Interviewer: The starting design is a 66-residue minibinder against a DUF3997 domain-containing protein from an unclassified Cellvibrio.

Target, possibly a single domain: MKRVLLLFFAFFLSGCDSGTEWRDGKYEVIWIDTPGLSLNLNVGDGASVERVPPNVVAVGGNSHYIVVKQSNIKSKEIAYFYLEKEKDNIYKNANEIMKGPLSEAKFIELSRRLGLPKFTKEFHY

Starting binder: RLVVADPSERALEAVFRRLVRALGVDPDSVRLRPAGRNILSFEAGNNRVYLRVSREVMERARARLQ

How does it sit?

Designer: Every structure and outcome here is computed, not measured. The binder's third strand pairs with the target, with R48, Y50 and R52 making backbone hydrogen bonds to target E50, S48 and G46. Binder N46 and N47 meet target N93. On the binder's first helix, R18 forms a salt bridge with target D45, and A22 rests against target Y91.

Interviewer: What happens to affinity with the binder replacements R18->N + N46->S?

Designer: Predicted affinity falls sharply. Neutral asparagine loses the salt bridge to target D45, the loop serine lets go of target N93, and the binder shifts. Either replacement could be responsible.

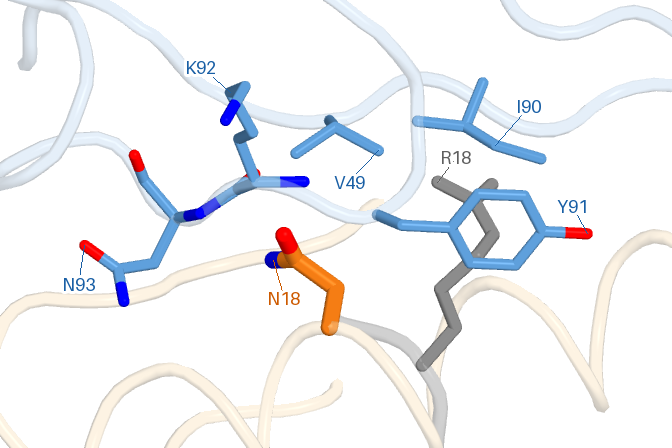
R18->N near target I90 and Y91, with the old binder laid onto the new pose, the old side chain gray, the new orange and target residues blue. The close-ups each come from a single predicted structure, whose polar contacts are dashed; the description keeps to bonds found in a majority of the models.

Interviewer: Would R37->K + Y50->S count as affinity-maturing?

Designer: No, it is predicted to erode affinity badly. Serine keeps the backbone pairing but loses tyrosine's packing against target I32, N40 and E50. That probably matters more than loop position 37, which only grazes the target beforehand.

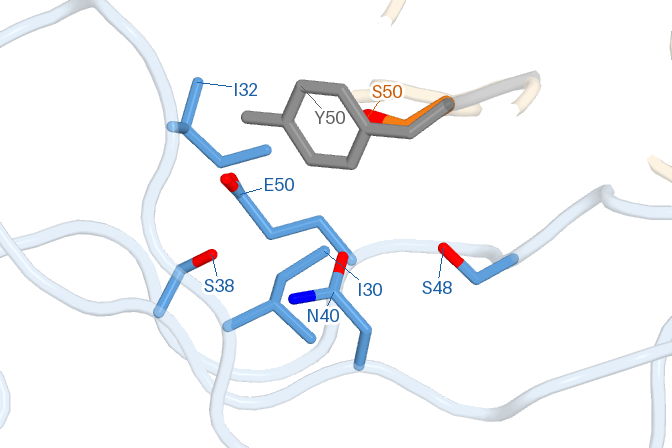
Y50->S beside target I32, N40 and E50.

Interviewer: Would A22->G + N47->L make the binder better?

Designer: Probably not; it looks far worse. Glycine hardly reaches target Y91. Leucine still touches target N93, but its hydrocarbon side chain cannot make asparagine's hydrogen bonds to that residue and the target's A94 backbone.

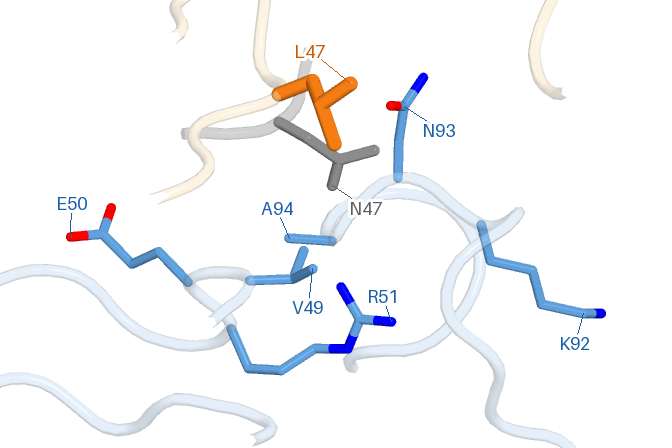
N47->L beside target V49, N93 and A94.

Interviewer: I only have budget for candidates that improve binding. Does N47->G + Y50->R qualify?

Designer: It doesn't; predicted binding drops steeply. The side chains that meet target N93 and I32 are both replaced, and no reliable pose emerges to show new contacts.

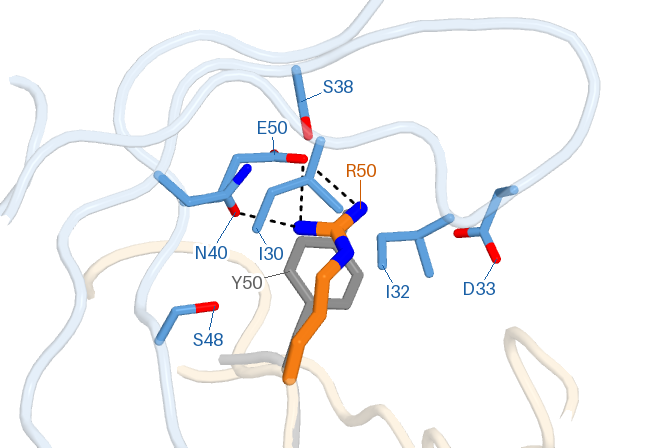
Y50->R with target I32, N40 and E50.

Interviewer: Is N46->D + V57->A expected to keep, gain or lose binding?

Designer: It is expected to lose a great deal. The binder shifts, and position 46 leaves target N93. Position 57, on the second helix, has no stable target contact either way, though an indirect effect is possible.

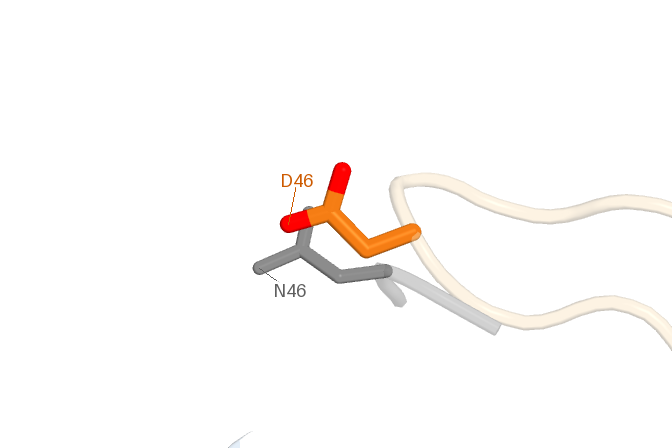
N46->D, with the old binder laid onto the new pose.

Interviewer: Does R18->S + N46->V + Y50->R hold the target more firmly than the baseline, still our starting design?

Designer: No, much less firmly, in the prediction. Valine keeps contact with target N93, and the new arginine forms a salt bridge with target E50. That apparently cannot offset losing both the aromatic packing and the bridge to target D45.

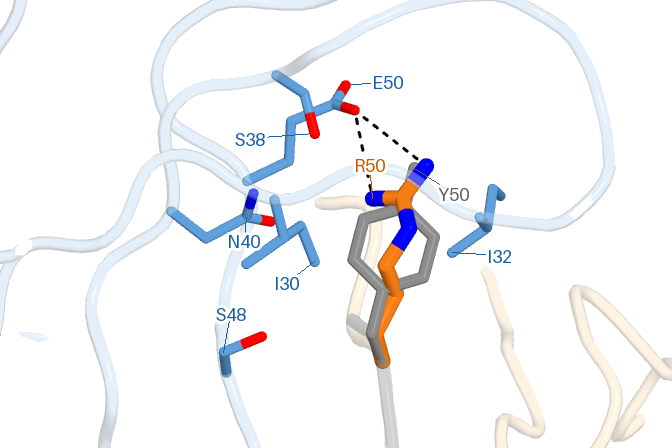
Y50->R near target I32, S48 and E50.

Interviewer: What does Y50->R + L51->E do to affinity?

Designer: Modelled affinity plunges, and the binder has no dependable placement. Charges replace the side chains lying against target I32 and A47, which plausibly suits those nonpolar surfaces poorly.

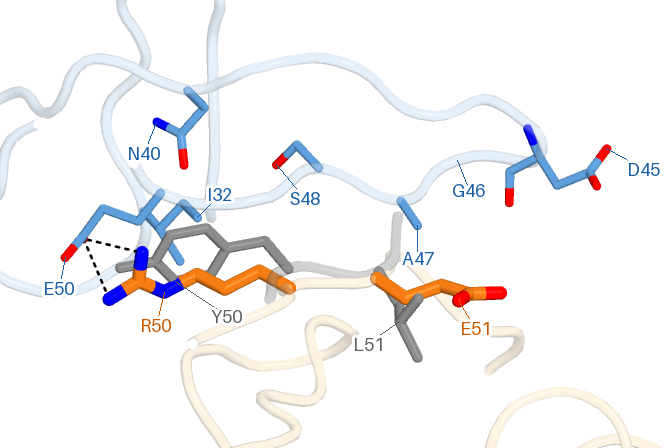
Y50->R + L51->E with target I32, A47 and E50.

Interviewer: Would A22->M + Y50->E + R52->M mature affinity?

Designer: No, computed affinity erodes severely. Glutamate might repel target E50, and methionine cannot reproduce arginine's hydrogen bond to target T20, but without a trustworthy pose these explanations are guesses.

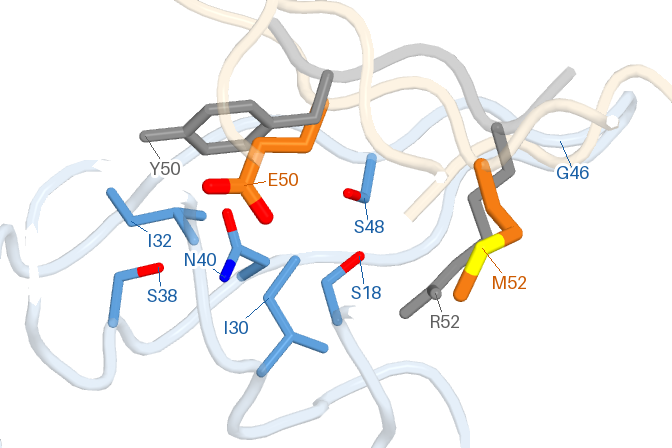
Y50->E + R52->M laid onto the earlier pose, near target I32, N40 and G46.

Interviewer: Would Y50->S + R52->H improve the binder?

Designer: Probably not; it looks much worse. The strand gives up its ring against target I32 and its long reach to target T20. Where this candidate sits is too uncertain to describe.

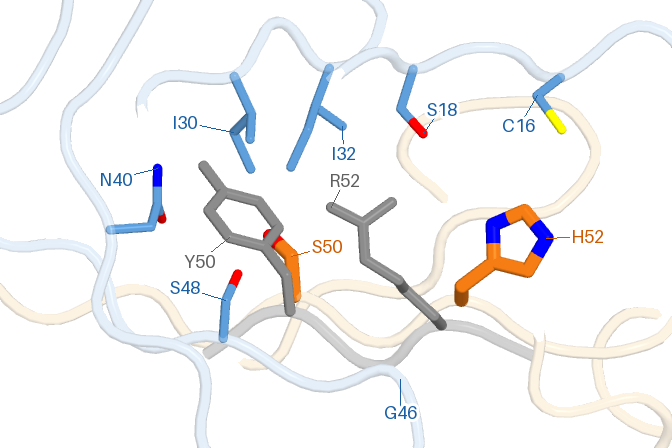
Y50->S + R52->H with target I32, G46 and S48.

Interviewer: Does R18->Y + L23->M + R37->A earn a place in my budget?

Designer: It doesn't; predicted binding goes down. Tyrosine trades the salt bridge for contact with target V49 and I90, methionine meets target Y91 through N93, and alanine touches target D17. However, the pose shifts and other contacts disappear, so the contacts give no clear explanation.

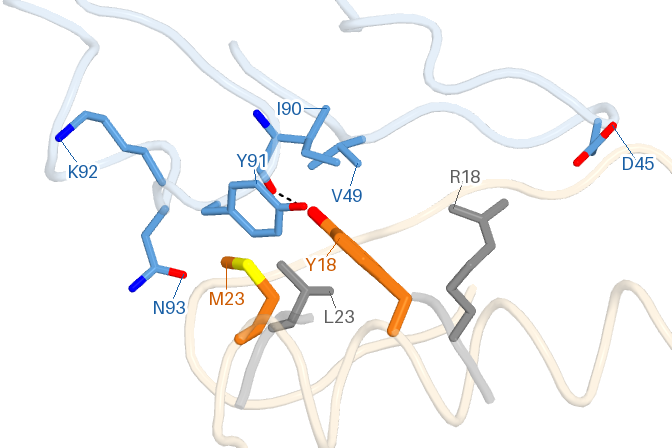
R18->Y + L23->M near target V49, I90 and Y91.

Interviewer: Should R18->Y + R37->P keep, gain or lose binding?

Designer: It is expected to gain, and becomes the baseline. Instead of bridging to target D45, tyrosine lies against target V43 and I90 and hydrogen-bonds to the latter's backbone, using both ring and hydroxyl. Proline only brushes target D33 but may stiffen its loop. The previous candidate has the same tyrosine, so the accompanying replacements evidently matter.

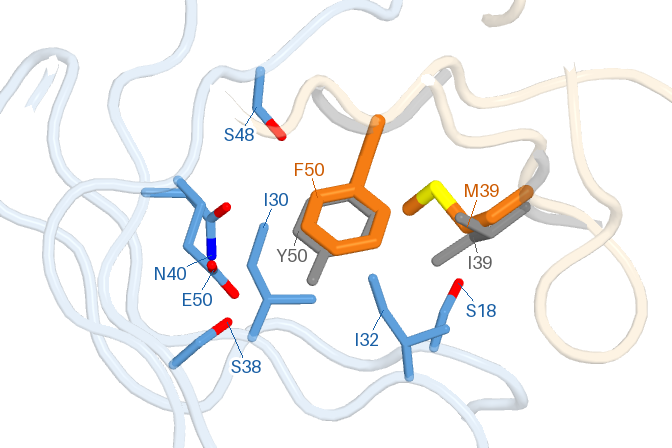
Y50->F + I39->M, a separate pair of replacements, near target S18, I32 and E50.

Interviewer: Measured against the starting design, does A35->E + I39->M + Y50->F hold the target more firmly?

Designer: No, it is predicted to hold less firmly, so R18->Y + R37->P remains the baseline. Phenylalanine keeps contact with target I32 but lacks the hydroxyl to bond with target E50. Position 35 loses its backbone bond to target D33, and methionine's added packing against target S18 and I32 apparently does not compensate.

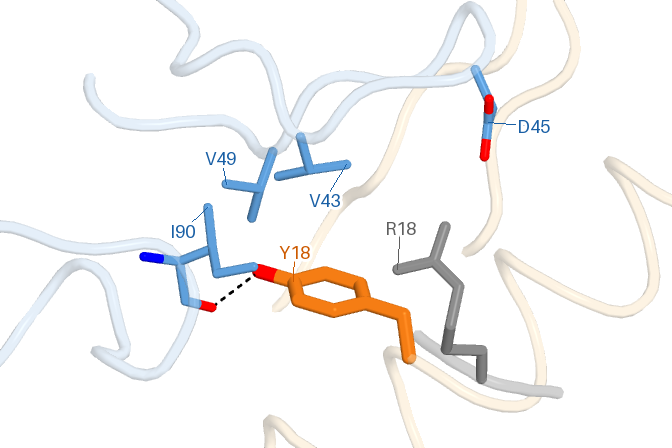
The baseline's R18->Y near target V43, D45 and I90.

Interviewer: What happens to affinity when F16->M + N38->D + N47->D is added?

Designer: Predicted affinity rises, and all three carry forward. Position 16 stays off the interface, position 38 now skims target S18, and position 47 keeps its hydrogen bond to target N93. The backbone of binder L23 gains a bond to that same residue, which may help, but no single replacement can take credit.

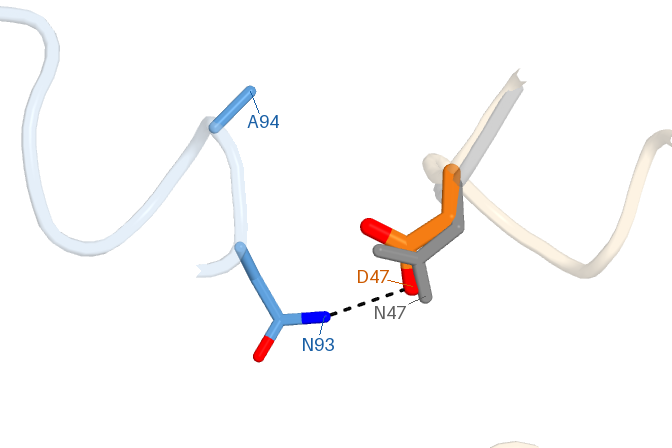
N47->D beside target N93 and A94.

Interviewer: Is Y18->E + P37->A + L51->I affinity-maturing?

Designer: No, modelled affinity erodes drastically, with no credible pose. Glutamate seems a poor substitute for a ring against target V43 and I90, though the loop and strand change too.

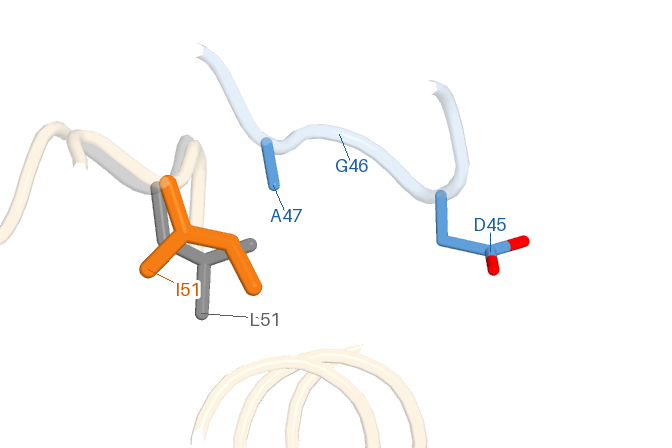
L51->I with target D45, G46 and A47.

Interviewer: Would V15->T + Y50->H make a better binder?

Designer: Probably, yes; the prediction makes it the new baseline. Threonine, like valine, only grazes target A47. Histidine leaves target N40 but keeps the packing against target I32 and E50 and the hydrogen bonds, so a smaller polar ring seems sufficient. Elsewhere, binder Y18 reaches target V49, and binder R48 regains a salt bridge with target E50.

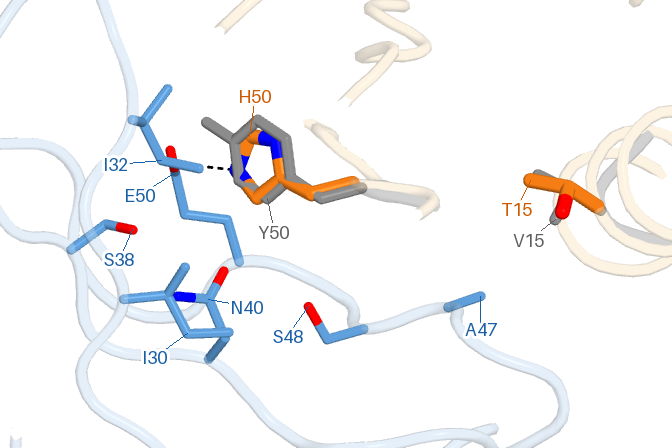
V15->T + Y50->H near target I32, A47 and E50.

Interviewer: Does A35->I + L51->I qualify for the budget?

Designer: It doesn't; computed binding goes far down. Position 35 exchanges its backbone bond to target D33 for contact with target I32. Position 51 keeps target A47 but loses target G46, perhaps because isoleucine branches closer to the backbone.

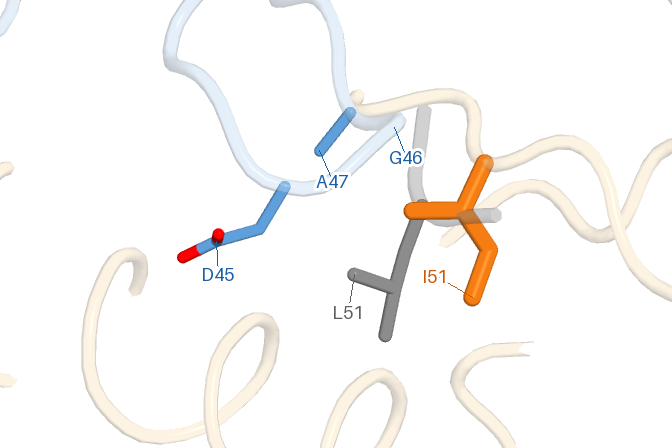
L51->I beside target G46 and A47.

Interviewer: Will L12->V + Y18->R + G36->L keep, gain or lose binding?

Designer: It is expected to lose heavily. Arginine finds no lasting contact in place of tyrosine's with target V43, V49 and I90. Leucine reaches target I32, but neighboring binder A35 loses its bond to target D33. Position 12 remains off the interface.

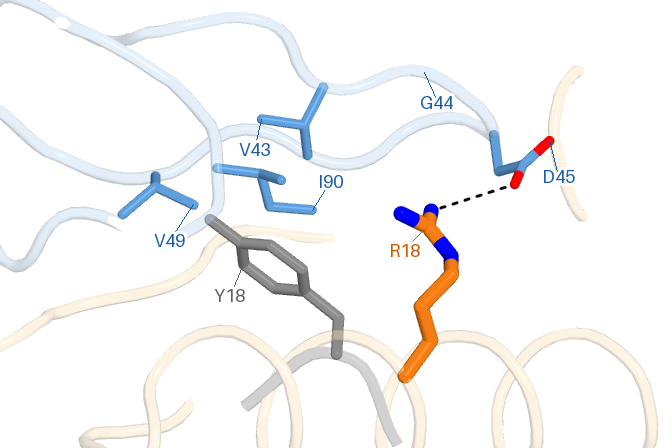
Y18->R near target V43, V49 and I90.

Interviewer: Does Y18->R + A22->Q + H50->Y leave the target more firmly bound than the baseline does?

Designer: No, far less firmly, by prediction. Arginine bridges to target D45, glutamine touches target I90 and Y91, and tyrosine adds target I30 and N40. Losing the ring at position 18 and the hydrogen bonds to target N93 may outweigh those gains.

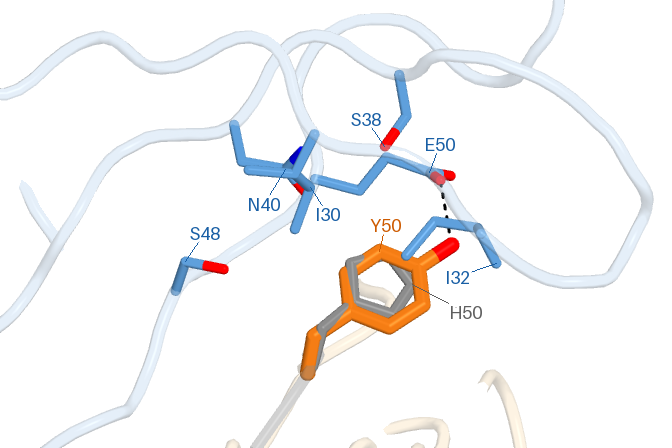
H50->Y beside target I30, I32, N40 and E50.

Interviewer: Which design is best overall?

Designer: The one carrying V15->T + F16->M + R18->Y + R37->P + N38->D + N47->D + Y50->H. It is predicted to be far better than the start, with a confidently modelled interface.

Final binder: RLVVADPSERALEATMRYLVRALGVDPDSVRLRPAGPDILSFEAGNDRVHLRVSREVMERARARLQ

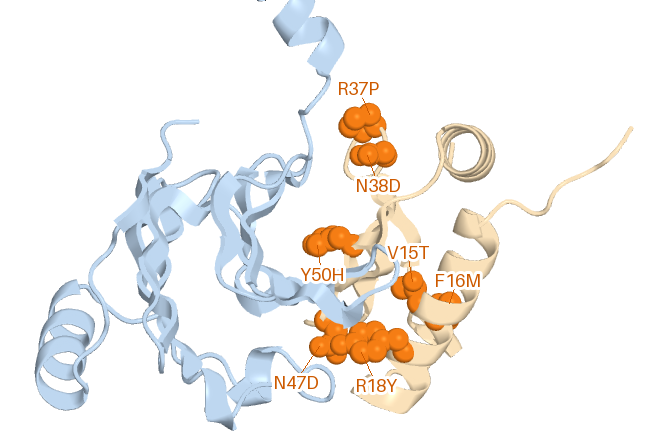
The final complex, with the target pale blue, the binder pale orange and side chains that differ from the start as orange spheres.

Interviewer: What does this target want from a binder?

Designer: The predictions favor a strand paired with target G46, S48 and E50. Along that binder strand, they prefer a small hydrogen-bonding side chain at 47 facing target N93, a ring that can also hydrogen-bond at 50, and leucine at 51, with arginines retained at 48 and 52. On the helix, they favor tyrosine at 18 against target V43, V49 and I90, and alanine at 22 beside target Y91.

Candidates fare worse with serine, arginine or glutamate at 50, leucine or glycine at 47, or a broken backbone bond between binder A35 and target D33. Because the replacements all come in combinations, each preference remains an inference.